User: The target is holo-[acyl-carrier-protein] synthase from a Clostridiaceae bacterium: MAVYSGIDTIRVSRIDALYKRRGPEFLSRIYTPEEMRYCQSKAKGMMESLAARFAAKEAVSKALGTGIWQRGVRFTDIEIVMEQDGRPTVSLSRGAHQVFLELGGHSISVSMTHDGDMAMAVCVIEYLASDKDGGLF
The starting binder is a nanobody: EVQLVESGGGLVQAGGSLRLSCVASGINLGDHLNAWYRQPPGNERDWVATIWGSTTYYADSVKGRFTVSRDNAKNTLYLQMNSLEPEDTATYYCWDLKSKIWGQGTLVTVSS

Predicted structure:
Amino acid sequence: MAVYSGIDTIRVSRIDALYKRRGPEFLSRIYTPEEMRYCQSKAKGMMESLAARFAAKEAVSKALGTGIWQRGVRFTDIEIVMEQDGRPTVSLSRGAHQVFLELGGHSISVSMTHDGDMAMAVCVIEYLASDKDGGLF
Amino acid sequence: EVQLVESGGGLVQAGGSLRLSCVASGINLGDHLNAWYRQPPGNERDWVATIWGSTTYYADSVKGRFTVSRDNAKNTLYLQMNSLEPEDTATYYCWDLKSKIWGQGTLVTVSS
């Protein structure tokens, strides 16, 4: 069993500037419709919620070890889903899900926060080691 | 089949007003995110305004002059454009988040 992590930070003001410059069509390339709907429901906290999810998607891509799919990961393949108690979970689809499975991913966990203009997220992925490797690194 | 059809464009003198319409078919606009964009001649599409539920957002260049609204009974998105300037000359497009479909565009020309 191996554990890999990713962390990312972003300024909320950078997400706000992207929205003001490029509008919602550009954001729809980063966020799923459900993520956008959830963030809108936060009213005053919308930009903080979007920024936290951006950081979370980046953190997940780092924990997957693939990093940049187009430079980059397809951001909409990594969906942050909120539980009823307010805890975030990760739903992977398409390319991100395929990478997770190919690497032997067992579990994935994410946490997000923001303070002032800073949003931050961490992702931890637990990977199964093969028997052939005998627990080697 | 989902379609968005813009209308209401035309030639107007600076300082004038126009109201654009975008009629949706094959999908209900509802309280989803809809937006107006514009593409000036020889340039890329720029965001203009968004309506999302009951909340509206505007690009800095149009704040105070343009108003986005939606009439769900007519399944129509509107853009009221006042105090038009030559820099507002563009093809205007509506966009729907749920379908990710663009309309065909309606040309607005503002003469000085």
Numbering each chain sequentially, where do they meet?

Model: On a mostly helical patch. Binder Leu33, Ala35, Trp47, Thr50 and Trp95 surround target Pro24, while binder Tyr37 hydrogen-bonds to the backbone of target Arg22 and Glu25. Nearby, binder Trp52 and Leu97 contact target Met36. All structures and outcomes here are computed, not measured.

User: Could the binder substitutions p.Tyr57Leu/p.Trp95Glu weaken the interaction?

Model: Yes, predicted binding falls sharply, and no reliable pose emerges. Tyr57 in CDR2 lay against target Tyr19 and Met46, and Trp95 in CDR3 against Pro24, Glu25 and Ser28. A glutamate might repel target Glu25. The starting design stays.

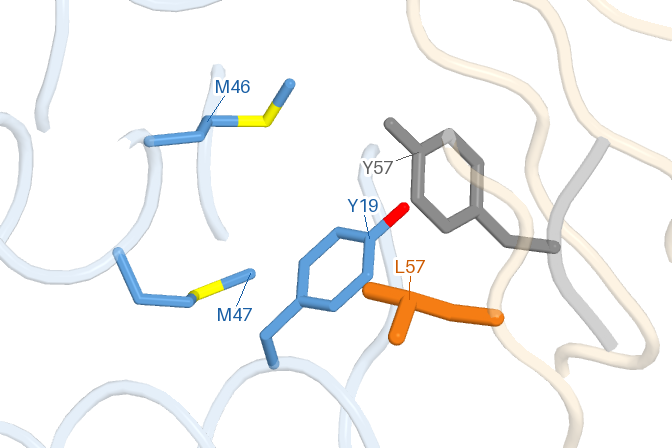
Position 57 with p.Tyr57Leu near target Tyr19 and Met46, with the old side chain gray, the new orange and the target blue. The close-ups each come from a single predicted structure, whose polar contacts are dashed; the discussion ignores those that don't recur across predictions.

User: Does p.Leu33Phe/p.Tyr57Gly/p.Trp95Leu bring stronger binding?

Model: No, modelled binding is far weaker, with no dependable pose. Phenylalanine in CDR1 may crowd target Pro24, while glycine and leucine give up aromatic contact surface.

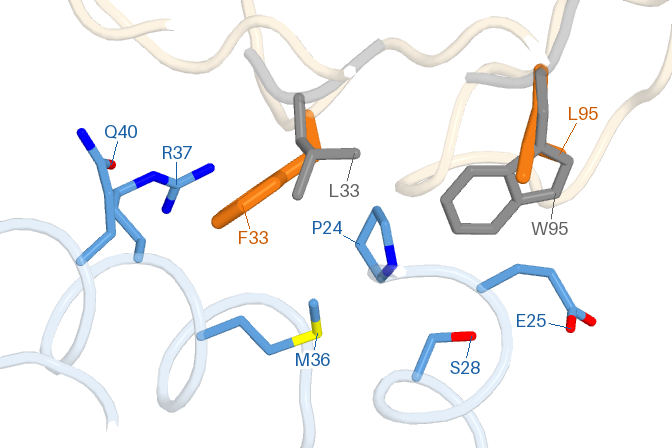
Substitutions p.Leu33Phe/p.Trp95Leu near target Pro24, Glu25 and Met36.

User: Should p.Leu33Tyr/p.Thr50Asn keep, gain or lose binding?

Model: It is predicted to lose a great deal, and its placement is uncertain. Both original residues touch target Pro24, whose nonpolar ring may suit neither a bulky tyrosine nor a polar amide.

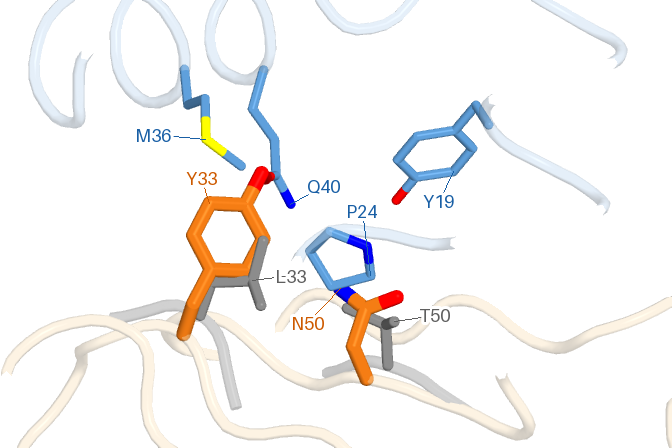
Substitutions p.Leu33Tyr/p.Thr50Asn near target Tyr19 and Pro24.

User: Could p.Tyr57Phe/p.Trp95Leu/p.Lys100Leu weaken binding?

Model: Yes, greatly, in a prediction that finds no convincing pose. Position 57 loses only a hydroxyl, and Lys100 in CDR3 merely grazed target Ser28, so losing Trp95 is the likeliest cause, though unproven.

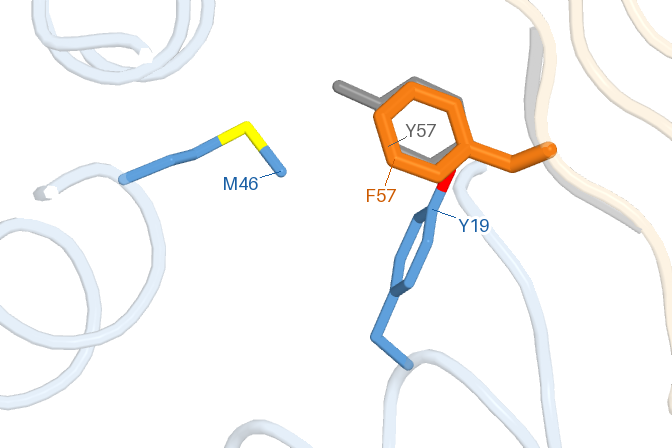
Substitution p.Tyr57Phe, overlaid on the earlier pose, near target Tyr19 and Met46.

User: Does p.Asp31Gly/p.Leu33Ile strengthen binding?

Model: No, predicted binding weakens. Ile33 keeps target Pro24 and adds Met36, and binder position 31 has no lasting contact either way. The contacts don't explain the loss; glycine might loosen CDR1.

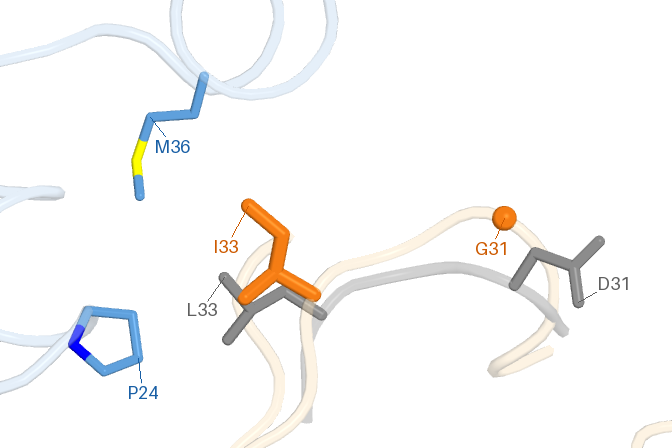
Substitutions p.Asp31Gly/p.Leu33Ile with target Pro24 and Met36.

User: Will p.Trp52Ile/p.Leu97Tyr/p.Lys98Glu keep, gain or lose binding?

Model: It is expected to gain, becoming the best design so far. In CDR3, Leu97 touched only target Met36; Tyr97 also reaches Leu27, Ser28 and Pro33 and hydrogen-bonds to the target's Tyr31 backbone. Lys98 had no stable partner, whereas Glu98 touches target Pro33 and forms a salt bridge with Arg37. Ile52 in CDR2 trades target Met36 for Met46 and still touches Gln40, without tryptophan's hydrogen bonds. The richer CDR3 contacts plausibly outweigh that loss. All three substitutions carry forward.

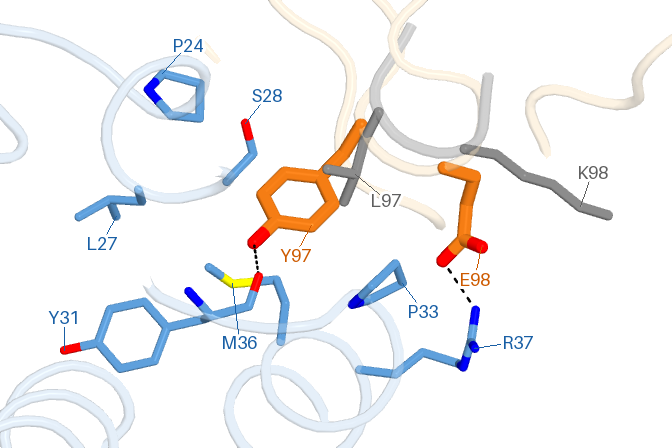
Substitutions p.Leu97Tyr/p.Lys98Glu near target Tyr31, Pro33, Met36 and Arg37.

User: Could p.Gly53Arg weaken that design's binding?

Model: Unlikely; predicted binding stays similar. Glycine in CDR2 skimmed target Gln40, and arginine only brushes Gln40 and Ser41. It is not adopted here.

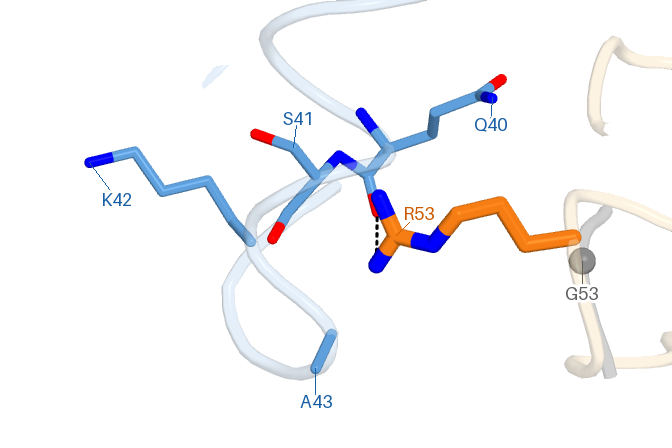
Substitution p.Gly53Arg near target Gln40 and Ser41.

User: Does p.Leu33Arg/p.Tyr97Gly/p.Glu98Asp give stronger binding?

Model: No, computed binding drops steeply, without a trustworthy pose. Glycine removes Tyr97's broad contact, arginine brings charge toward nonpolar target Pro24 and Met36, and aspartate may fall short of target Arg37. Any could contribute.

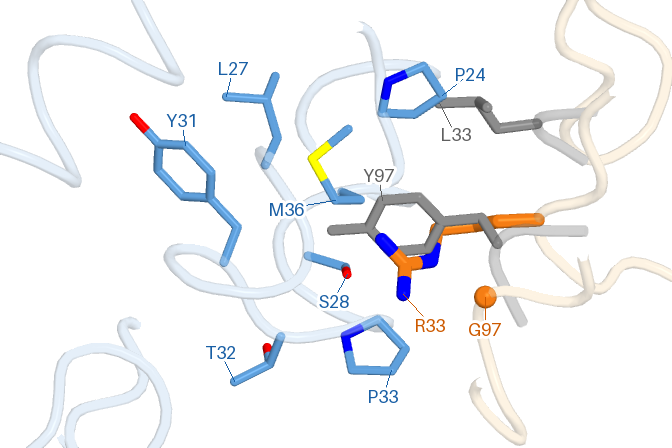
Substitutions p.Leu33Arg/p.Tyr97Gly near target Pro24, Pro33 and Met36.

User: Should p.Ile52Val/p.Tyr57Thr keep, gain or lose binding?

Model: It is predicted to keep about the same binding. The smaller Val52 retains target Gln40 but loses Met46, while Thr57 replaces packing against target Tyr19 with a hydrogen bond. These effects may cancel, and the best design so far stands.

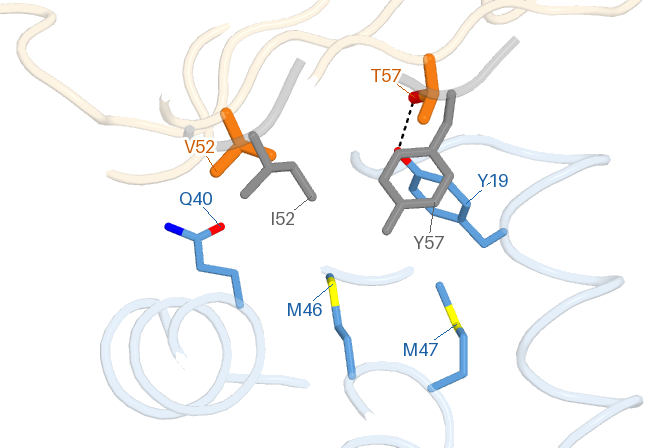
Substitutions p.Ile52Val/p.Tyr57Thr near target Tyr19, Gln40 and Met46.

User: Could p.Gly53Ala/p.Tyr57Leu/p.Tyr97Ser weaken the interaction?

Model: Yes, the predicted loss is large. Leu57 still meets target Tyr19, and Ala53 gives up only a faint touch on Gln40. Ser97, however, holds none of tyrosine's contacts, suggesting that a hydroxyl needs the ring's reach here.

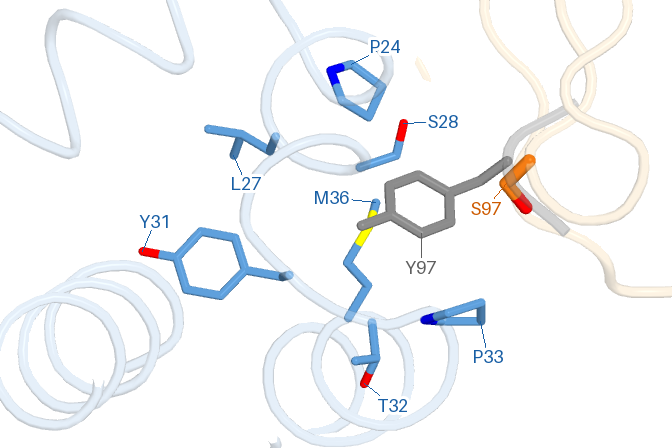
Substitution p.Tyr97Ser near target Ser28, Tyr31 and Met36.

User: Does p.Leu33Val/p.Trp95Lys improve binding?

Model: No, modelled binding is much weaker and the pose unresolved. Valine offers less surface to target Pro24 and Met36. Lysine could complement target Glu25, but probably cannot replace tryptophan's flat face.

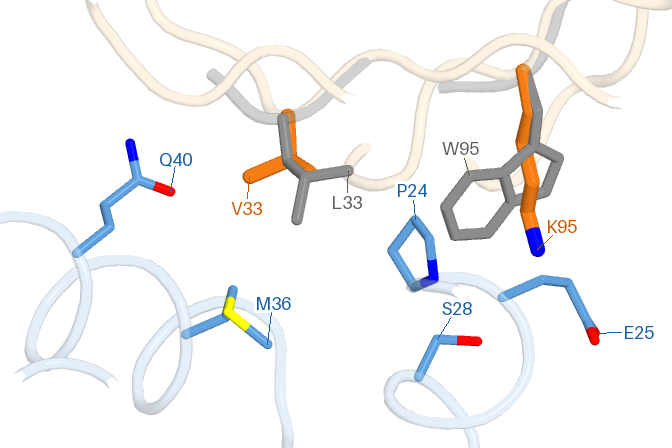
Substitutions p.Leu33Val/p.Trp95Lys, overlaid on the earlier pose, near target Pro24, Glu25 and Met36.

User: Will p.Gly53Arg/p.Tyr57Thr keep, gain or lose binding?

Model: A gain is predicted, making this the best design so far. Thr57 again hydrogen-bonds to target Tyr19, this time with Ile52 retained, while Arg53 only skims Gln40. Binder Tyr97 adds contact with target Pro24 and a hydrogen bond to the Ser28 backbone. Arginine alone made little difference, so threonine or the combination may be responsible. Both carry forward.

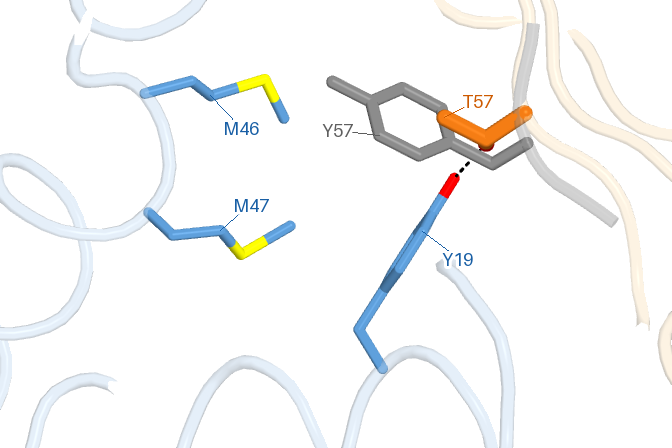
Substitution p.Tyr57Thr near target Tyr19 and Met46.

User: Could p.His32Arg weaken binding?

Model: Unlikely; computed binding hardly changes. His32 in CDR1 only grazed target Arg37, and arginine makes no persistent contact, so little seems at stake. Histidine stays.

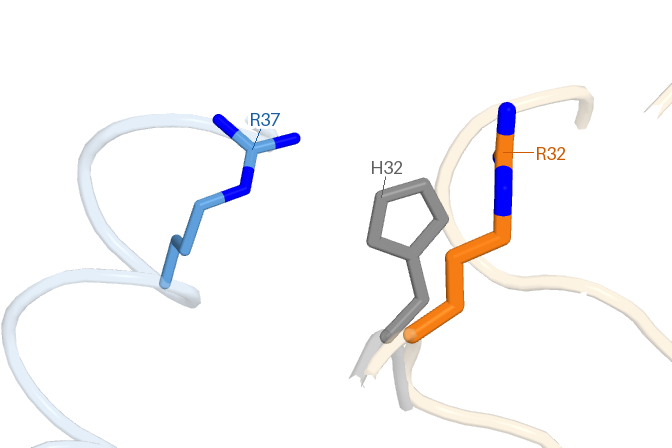
Substitution p.His32Arg near target Arg37.

User: Does p.Asp31Asn/p.Arg53Gly/p.Tyr97Phe bring stronger binding?

Model: No, predicted binding weakens. Phe97 still rests on target Ser28, Pro33 and Met36, but loses the hydrogen bonds to the backbone of Leu27, Ser28 and Tyr31. Binder Asp31 and Arg53 had only marginal contact with target Gln40, so the missing hydroxyl is the likeliest explanation, though it is not isolated.

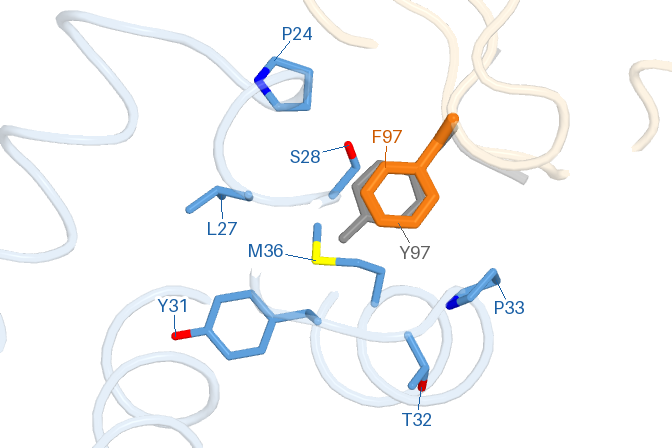
Substitution p.Tyr97Phe near target Leu27, Ser28 and Tyr31.

User: Should p.Thr55Lys keep, gain or lose binding?

Model: It is expected to keep similar binding. Neither side chain at this CDR2 position engages the target consistently, and threonine stays.

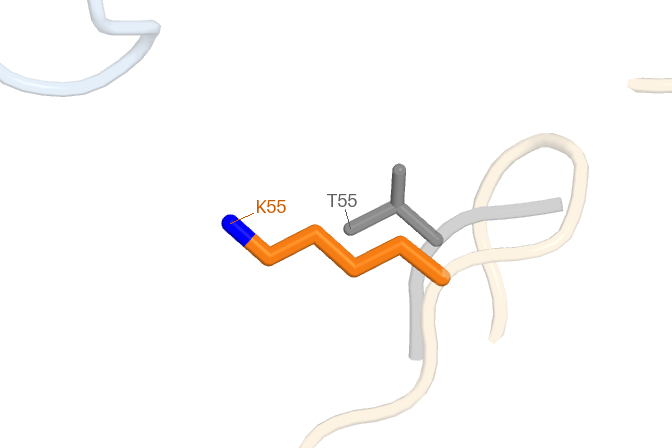
Substitution p.Thr55Lys, with no target residue close enough to draw.

User: Could p.Leu33Ile weaken the interaction?

Model: Unlikely; it is predicted to strengthen it, giving the new best design so far. Leucine touched target Pro24 and Met36; isoleucine touches Met36 and Arg37. Binder Asp31 and Ile52 also gain contact with target Arg37, and Thr50 regains Pro24, so the different branching may reseat the loops. The earlier loss with isoleucine could reflect the accompanying p.Asp31Gly or the different background.

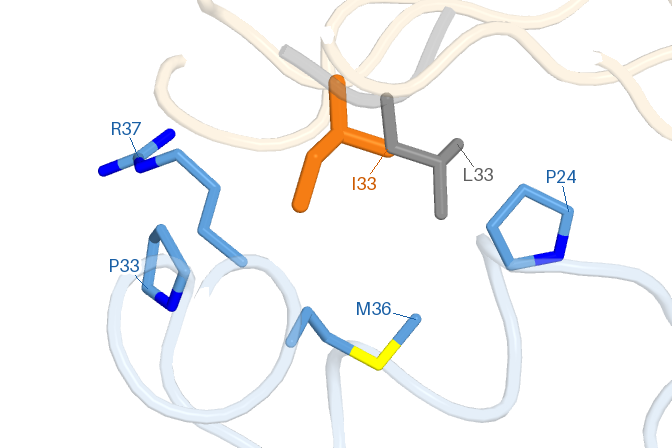
Substitution p.Leu33Ile near target Pro24, Met36 and Arg37.

User: Does p.Thr57Tyr/p.Trp95Phe/p.Glu98Trp strengthen binding?

Model: No, predicted binding is far weaker, with no credible pose. The substitutions remove threonine's hydrogen bond to target Tyr19, shrink the ring against Pro24 and eliminate glutamate's salt bridge with Arg37. Their shares cannot be separated.

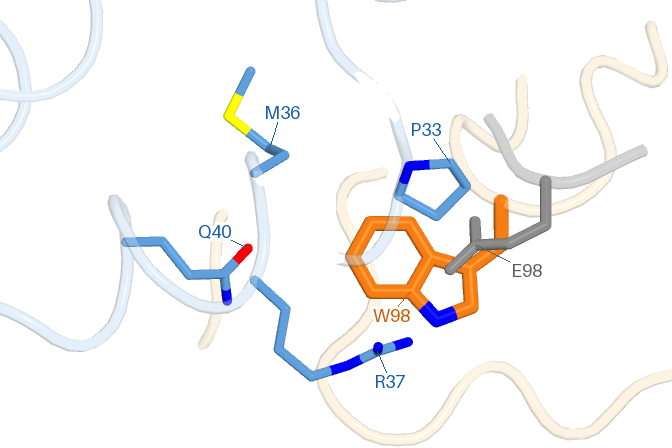
Substitution p.Glu98Trp near target Pro33 and Arg37.

User: Which design is best overall?

Model: The one carrying p.Leu33Ile/p.Trp52Ile/p.Gly53Arg/p.Tyr57Thr/p.Leu97Tyr/p.Lys98Glu. It is predicted to bind far better than the starting design, with a confidently modelled interface: EVQLVESGGGLVQAGGSLRLSCVASGINLGDHINAWYRQPPGNERDWVATIIRSTTTYADSVKGRFTVSRDNAKNTLYLQMNSLEPEDTATYYCWDYESKIWGQGTLVTVSS

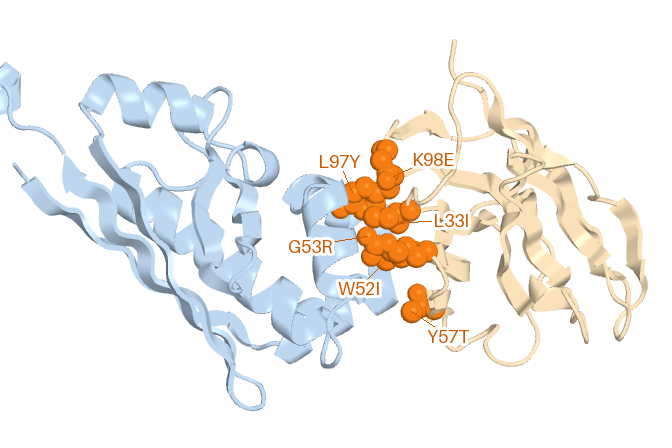
The final complex, target pale blue and binder pale orange, with side chains that differ from the start as orange spheres.

User: What does this target want from a binder?

Model: The predictions favor a largely aromatic cradle around target Pro24 and Glu25, built from binder Trp95 and framework Tyr37, Trp47 and Trp102. They favor tyrosine at 97, with its ring against target Pro33 and Met36 and its hydroxyl available to the target backbone.

Target Arg37 attracts acidic partners, forming modelled salt bridges with binder Asp31 and Glu98, while Ile33 and Ile52 supply branched nonpolar surfaces beside it. Binder Arg53 hydrogen-bonds to its backbone, despite their like charges. Small hydroxyl side chains, binder Thr50 and Thr57, suit target Tyr19.

The predictions argue against replacing Trp95, shrinking Tyr97 or removing its hydroxyl, and putting aromatic or charged residues at binder position 33, although each warning comes from designs with several substitutions.